Variants of a nanobody against a Caudoviricetes head-closure protein

The target was a head-closure protein from unclassified Caudoviricetes, possibly a single domain of it.

Target sequence: MASIAKAAFDRAAKNINRVLGDSFTYTRYSDDSETPDIMITINRNKKVNDNFGNLIGYRNEASILKADLTDRPDPRDTFVNAEGQRWRVGEVTIENISKWYVDVQEV

Starting nanobody, numbered sequentially along the chain: QVQLQESGGGLVQPGGSLRLSCAASGFSFDLFGMNWVRQAPGEGREWVSSIMQSPSKKYYADSVKGRFTIARDNVKNTLYLLMDSLKSDDTAVYYCARTKRPALGDLDALDSWGQGTQVTVSS

Predicted starting complex, target first:
Amino acid sequence: MASIAKAAFDRAAKNINRVLGDSFTYTRYSDDSETPDIMITINRNKKVNDNFGNLIGYRNEASILKADLTDRPDPRDTFVNAEGQRWRVGEVTIENISKWYVDVQEV
Amino acid sequence: QVQLQESGGGLVQPGGSLRLSCAASGFSFDLFGMNWVRQAPGEGREWVSSIMQSPSKKYYADSVKGRFTIARDNVKNTLYLLMDSLKSDDTAVYYCARTKRPALGDLDALDSWGQGTQVTVSS
Repeated sequence: MASIAKAAFDRAAKNINRVLGDSFTYTRYSDDSETPDIMITINRNKKVNDNFGNLIGYRNEASILKADLTDRPDPRDTFVNAEGQRWRVGEVTIENISKWYVDVQEV
Repeated sequence: QVQLQESGGGLVQPGGSLRLSCAASGFSFDLFGMNWVRQAPGEGREWVSSIMQSPSKKYYADSVKGRFTIARDNVKNTLYLLMDSLKSDDTAVYYCARTKRPALGDLDALDSWGQGTQVTVSS
């Protein structure tokens, strides 16, 4: 009983880690405005498939709540955490009602 | 390899002007804020000025406001400090440095430094 419950919690913790973001300061390239303390979740090495489901590559993808970043992310925007890990924003790849999903590259 | 190389220092009389340059290579210059820091003889390092990735946001220490102008050219990957109305108190080695994380005026938030260029203001 306890070992089955632990395995379930370990799986949930791994999923939460995959979802849980880090705190970043987001800087707009267009006007240097800064938005501190936004949570950004980065999915490293996300598989990219073609329209037929064939693997064609990998990319890093960040998800950002629209509640935290109202205006569309633009290329050359950056975000950086307290440890100095800095990412460059590329294109918005997916947009739904609550989130921006963007290509990112560590710089 | 991140490289920053300052130039343009020299000897100048009080009231004179100098332009410092910092040539940057080995990183995407336009994705980082840049900074000038100086160190007078026998003193610690003092933050002088910062410029964000866009050239529109610039910041200055109170001791240099109105006399110094920071600028950048993201095509030439070069940072500048235009110094006017120089005083003997401005005598120092001037360093350029790259911003690691946003913390204006905090030298620990800088991660790459040039070798420095000497500015001497004397009559």

All structures and binding outcomes described here were computer predictions, and none was measured.

The first variant carried F32R in the binder's CDR1, and its predicted affinity was severely compromised relative to the starting design. F32 had packed against target R86, whereas the arginine variant could not be placed on the target with confidence. An aromatic ring can lie against an arginine side chain, while a second positive charge would probably repel it.

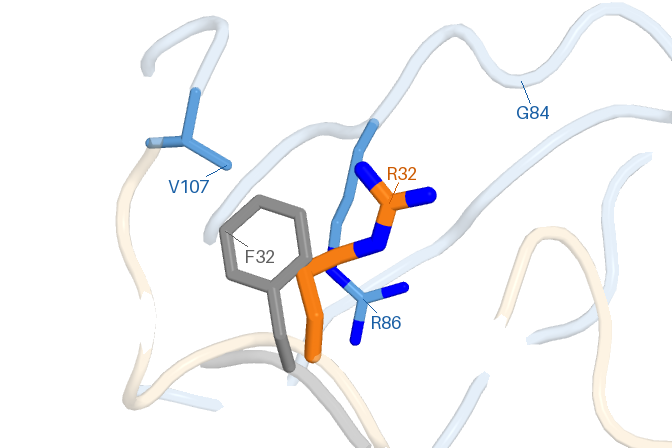
Binder edit F32R, with the old side chain in gray, the new one in orange and target G84, R86 and V107 in blue. These views use one predicted model apiece and draw its polar contacts as dashes; the text counts only contacts that most of the models share.

The expected effect of M52Q, in CDR2, on affinity was strongly detrimental. M52 had rested against target strand residues D32 and E34, and no reliable complex emerged with glutamine. Although both target residues are acidic, methionine may have covered their nonpolar carbons in a way that a polar amide of similar length could not.

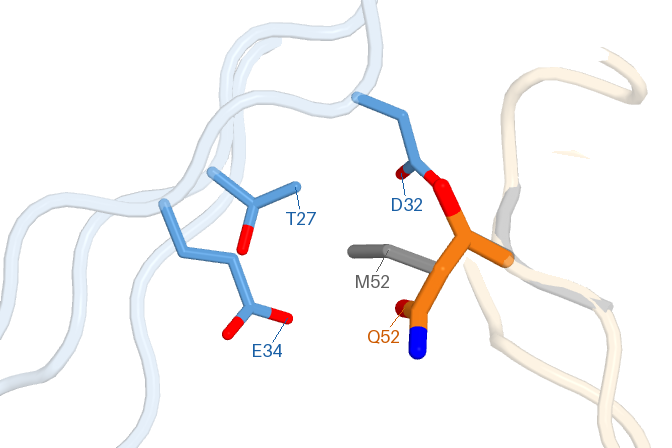
Binder edit M52Q with target T27, D32 and E34.

Between the running best and the CDR3 variant K100L, the better predicted binder was the running best, by a wide margin. K100 had packed on target G84 and made a backbone hydrogen bond to target R86. Leucine left the binding mode uncertain. It offers the same backbone groups, so the loss more likely reflected its branched shape or missing charge.

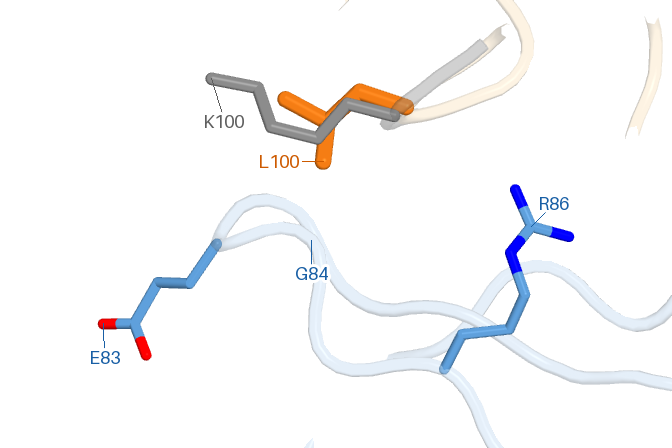
Binder edit K100L with target E83, G84 and R86.

For T99R, also in CDR3, binding was expected to fall sharply. T99 had made a backbone hydrogen bond to target R86, and the variant had no well-defined position on the target. A long, positive side chain may have disturbed the local loop shape that presented this bond.

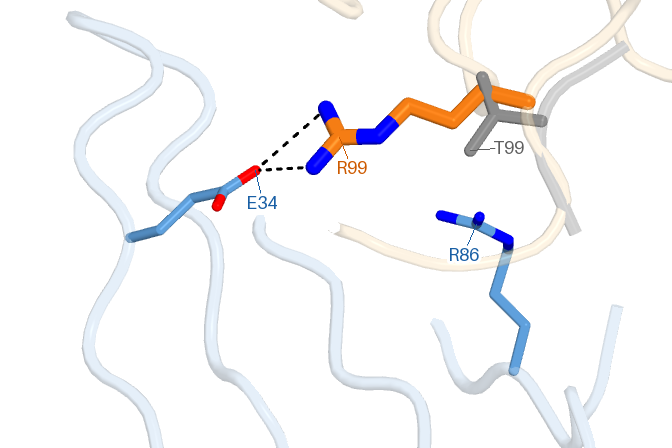
Binder edit T99R with target E34 and R86.

With S28E, in CDR1, predicted affinity was greatly improved. S28 had made no steady contact, whereas E28 formed a salt bridge with target R88. Glutamate plausibly supplied both the reach and the negative charge that serine lacked. Nearby, binder D30 gained a hydrogen bond to target Y29, and binder D30 and L31 both packed against that tyrosine. Binder Q53 and S54 lost their packing on target Y29 and D32, respectively. This variant became the running best.

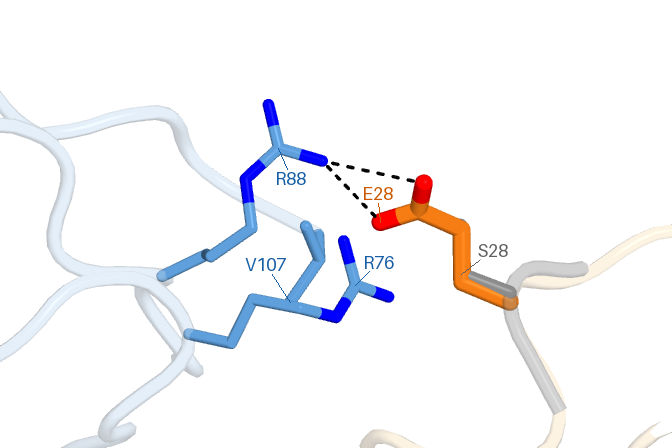
Binder edit S28E with target R76, R88 and V107.

The modelled effect of L31F, in CDR1, on affinity was highly unfavorable. L31 had sat among target Y29, R76, T78, R88 and V107, with a backbone hydrogen bond to target R86. Phenylalanine gave no dependable bound structure. Both side chains are hydrophobic, which suggested that this site selected for size and shape as well.

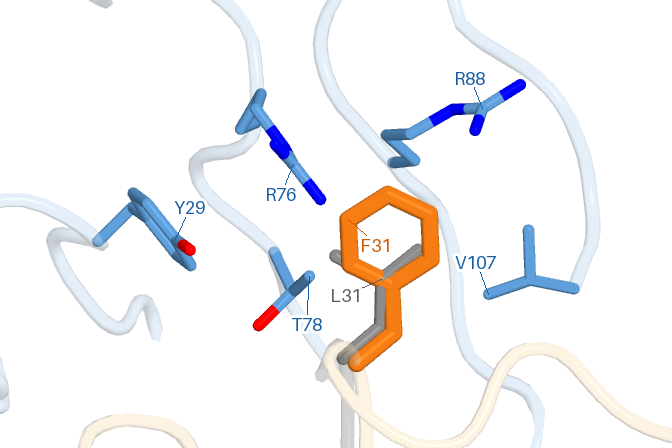
Binder edit L31F with target Y29, R76, T78, R88 and V107.

The next variant combined S54N in CDR2 with A103G in CDR3, and was predicted to bind better than the running best. S54 had hydrogen-bonded to the backbone of target Y29 and made a backbone hydrogen bond to target D32. N54 kept both and also reached the backbone of target S30, as its longer amide side chain might allow. Binder position 103 made no steady contact before or after, although glycine could have altered the loop's flexibility. Binder L31 lost its packing on target Y29. The gain could not be assigned to either edit alone, and both were carried forward alongside S28E.

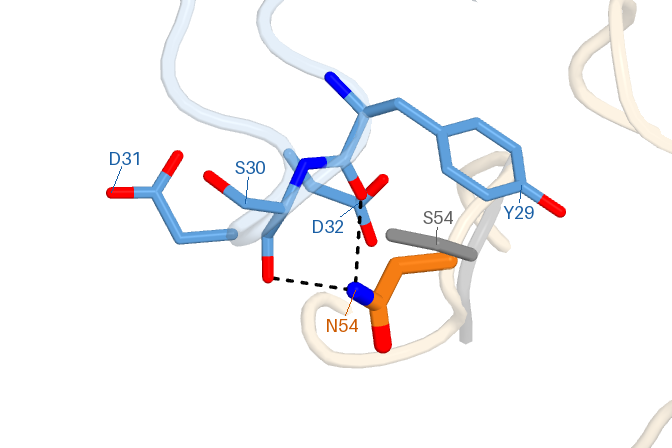
Binder edit S54N with target Y29, S30, D31 and D32.

For Q53L, in CDR2, the prediction was a steep drop in binding. Q53 had packed on target Y29, made a backbone hydrogen bond to target D32 and hydrogen-bonded to target T78. The leucine variant could not be positioned reliably. Leucine can pack against a ring but has no side-chain donor or acceptor, so the loss of the T78 bond was a plausible cause.

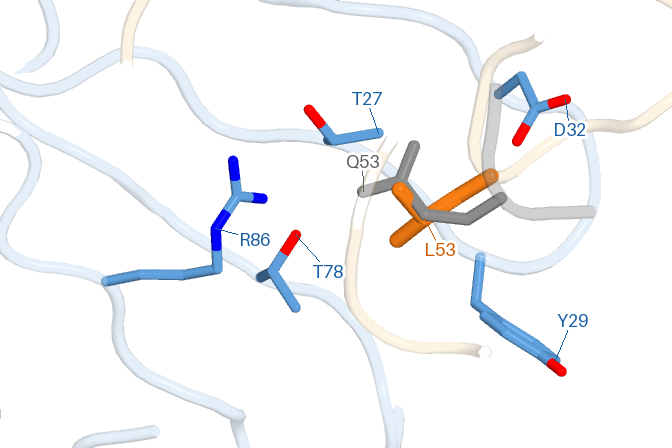
Binder edit Q53L, laid onto the earlier design's pose, with target T27, Y29, D32, T78 and R86.

With L31Y in CDR1 and S56H in CDR2 together, computed affinity was badly compromised. L31 had packed on target R76, T78, R88 and V107, while S56 had hydrogen-bonded to target D32 and the backbone of target D31. No convincing complex remained. The tyrosine may have crowded its site, as suspected for phenylalanine, but a contribution from the histidine could not be excluded.

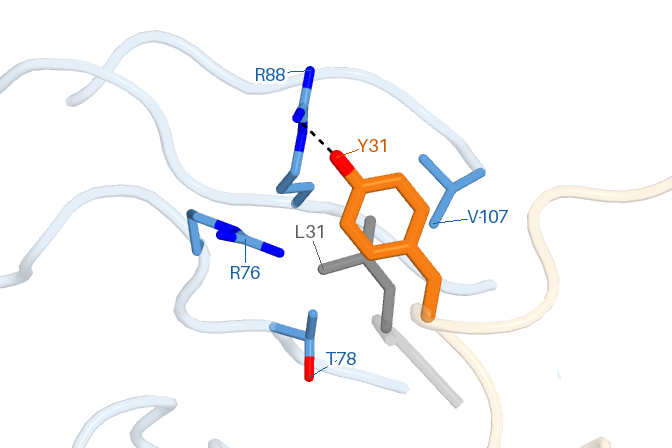
Binder edit L31Y with target R76, T78, R88 and V107.

L31F was then tried on the running best that included S54N and A103G, and its expected effect on affinity was again strongly detrimental. Leucine's packing on target R76, T78, R88 and V107 gave way to an unresolved binding mode. The intervening edits had apparently made the site no more tolerant of a ring.

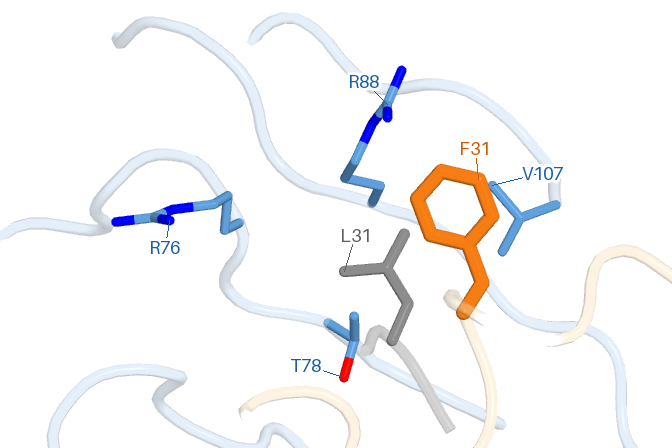
Binder edit L31F with target R76, T78, R88 and V107.

Of the running best and a variant pairing T99A with K100R in CDR3, the running best was by far the better predicted binder. T99 had made its backbone hydrogen bond to target R86, and K100 had lain against target G84. The variant's placement was uncertain. Alanine removed threonine's branch and hydroxyl, and arginine kept lysine's charge in a bulkier group. Either could have unsettled the loop, but their effects were not separable.

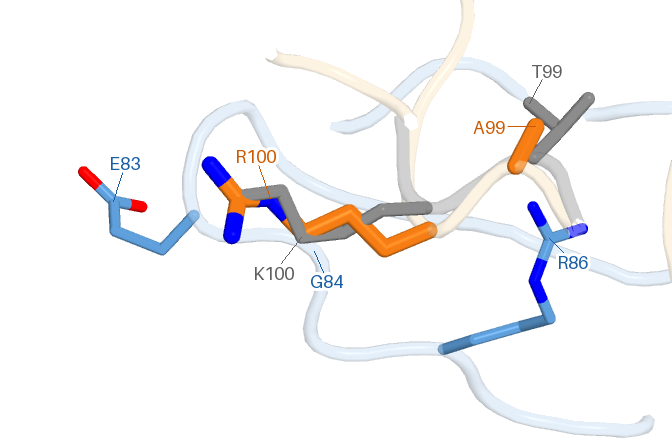
Binder edits T99A and K100R, laid onto the earlier design's pose, with target E83, G84 and R86.

For F32P in CDR1 combined with N54T in CDR2, binding was expected to fall markedly. F32 had packed on target R86 and V107, and N54 had hydrogen-bonded with target Y29, S30 and D32. The variant yielded no trustworthy arrangement of the two proteins. Proline removed the aromatic surface and restricted the backbone, while threonine placed a branch close to the CDR2 main chain. Either or both may have been responsible.

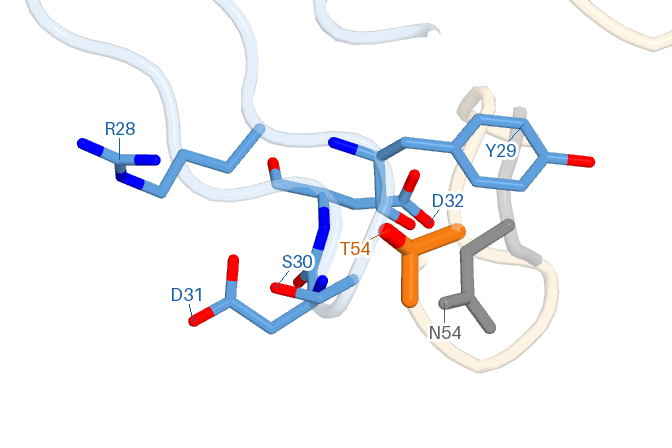
Binder edit N54T, laid onto the earlier design's pose, with target R28, Y29, S30, D31 and D32.

With P55G, in CDR2, predicted affinity improved. P55 had only grazed target D32, whereas G55 made a backbone hydrogen bond to it. Glycine has the backbone NH that proline lacks and can adopt unusual backbone angles, which probably let the loop fit around the aspartate. Binder framework residue N74 gained a hydrogen bond to target Y29 as binder D30 lost its own, and binder L31 no longer packed on target R76. P55G was added to the running best.

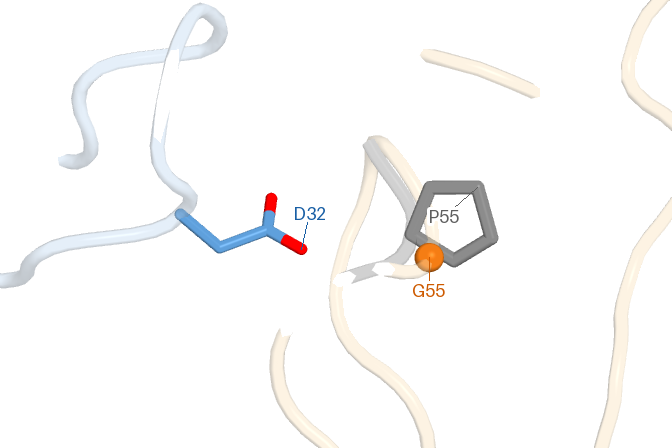
Binder edit P55G with target D32.

The computed effect of L31S on affinity was severely detrimental. In the running best, L31 had packed on target T78, R88 and V107, and with serine no bound position was well supported. Serine was probably too small and polar to fill this site. Together with the aromatic variants, this pointed to a narrow preference for a medium-sized aliphatic side chain.

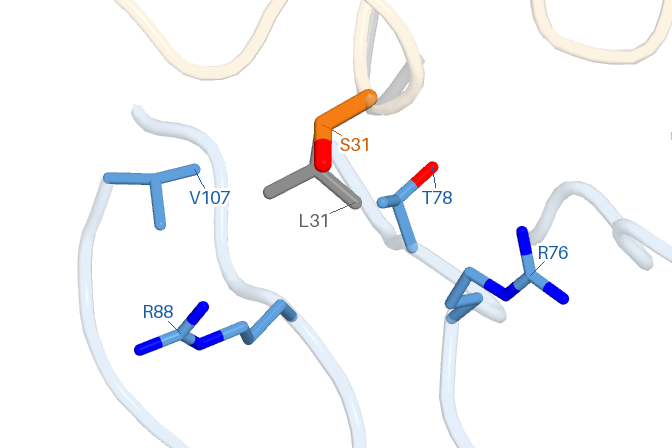
Binder edit L31S, laid onto the earlier design's pose, with target R76, T78, R88 and V107.

Between the running best and the E28R variant, the predictions heavily favored the running best. E28 had formed the salt bridge with target R88, and reversing its charge left no reliable complex. Glutamate had now outranked both a neutral and a positive residue here, consistent with a preference for a charge complementary to that arginine.

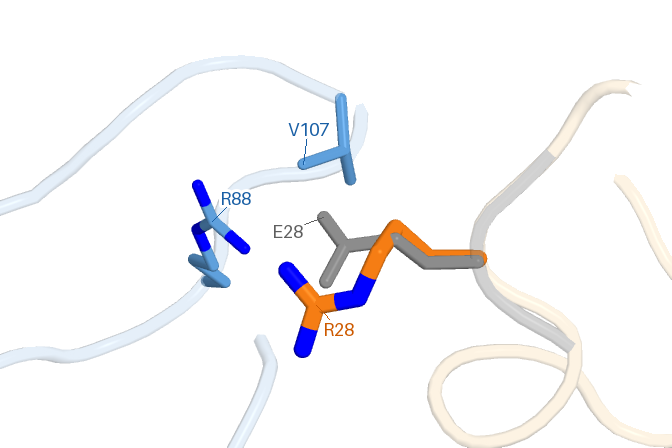
Binder edit E28R, laid onto the earlier design's pose, with target R88 and V107.

For N54A, binding was expected to hold at about the same level. Alanine gave up asparagine's hydrogen bonds to the backbone of target Y29 and S30 and its packing on target D32, but kept the packing on Y29 and the backbone hydrogen bond to D32. Binder S56 exchanged some hydrogen bonding for packing on target D31 and D32. The asparagine's side-chain bonds thus seemed dispensable in this background, which cautioned against crediting them for the earlier gain from S54N with A103G. The running best kept N54.

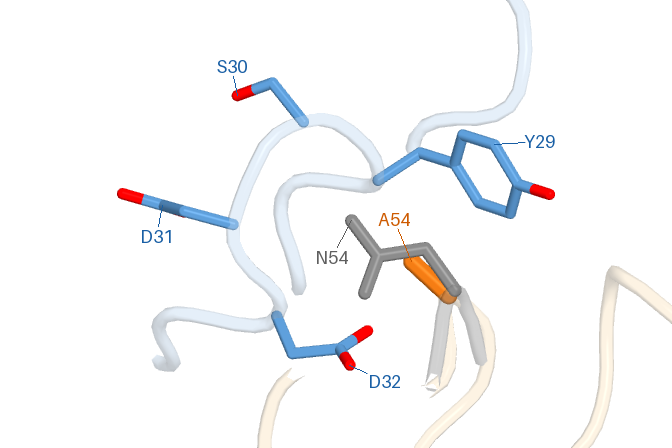
Binder edit N54A with target Y29, S30, D31 and D32.

With S56L, predicted affinity was essentially unaltered. Serine's hydrogen bonds to target D32 and the backbone of target D31 were replaced by leucine packing on both residues, while the position's backbone hydrogen bond to D32 persisted. Either the packing compensated or the main chain mattered more than the side chain here. S56 was retained.

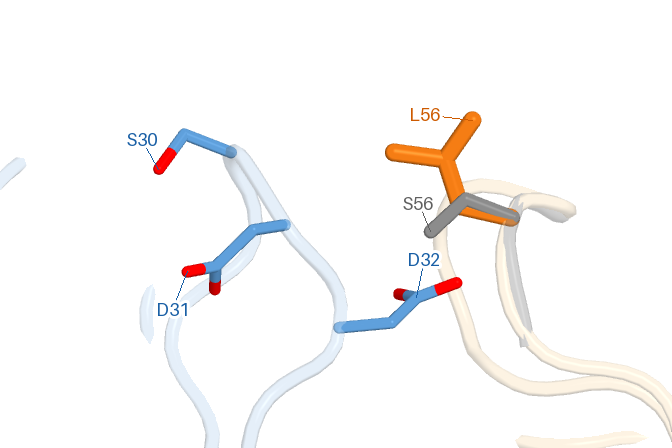
Binder edit S56L with target S30, D31 and D32.

The expected effect of G55L on affinity was strongly detrimental. Leucine kept glycine's backbone hydrogen bond to target D32, so that bond alone was not enough. The losses lay among its neighbors: binder Q53 lost its hydrogen bond to target T78, binder N54 its packing on target D32, and binder K57 its backbone hydrogen bond to the same aspartate. A bulkier residue with less backbone freedom probably distorted the loop.

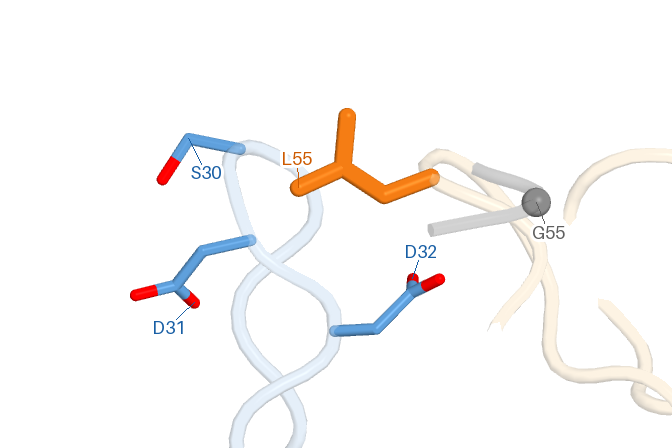
Binder edit G55L with target S30, D31 and D32.

The best design overall carried S28E, S54N, P55G and A103G. It was predicted to bind far better than the starting design, and its interface was modelled with confidence.

Final sequence: QVQLQESGGGLVQPGGSLRLSCAASGFEFDLFGMNWVRQAPGEGREWVSSIMQNGSKKYYADSVKGRFTIARDNVKNTLYLLMDSLKSDDTAVYYCARTKRPGLGDLDALDSWGQGTQVTVSS

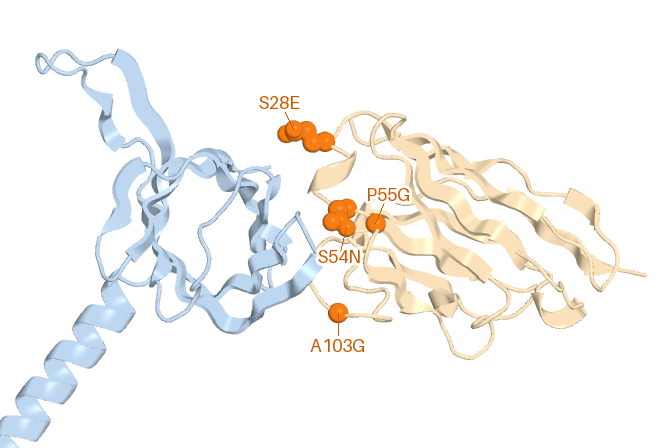
The whole final complex, with the target in pale blue, the binder in pale orange and the side chains that differ from the start as orange spheres.

Against this target, the predictions favored a CDR1 that complemented a group of arginines. Acidic binder residues E28 and D30 paired with target R88 and R76, although D30 was never varied. Leucine at binder position 31 fitted among target T78, R88 and V107, and phenylalanine at position 32 lay against target R86. In CDR2, they favored methionine at 52 for packing, glutamine at 53 for hydrogen bonding to target T78, and glycine at 55 within a run of backbone hydrogen bonds to target D32. Binder positions 54 and 56 were more permissive, accepting alanine and leucine, respectively. In CDR3, they favored keeping T99 and K100, which made backbone hydrogen bonds to target R86. The unvaried binder R101 packed on target A82, and binder P102 on target T25 and V80.

The binder changes predicted to be worth avoiding were arginine at 28, 32 or 99, an aromatic or small polar residue at 31, glutamine at 52, leucine at 53 or 100, and proline or especially leucine at 55.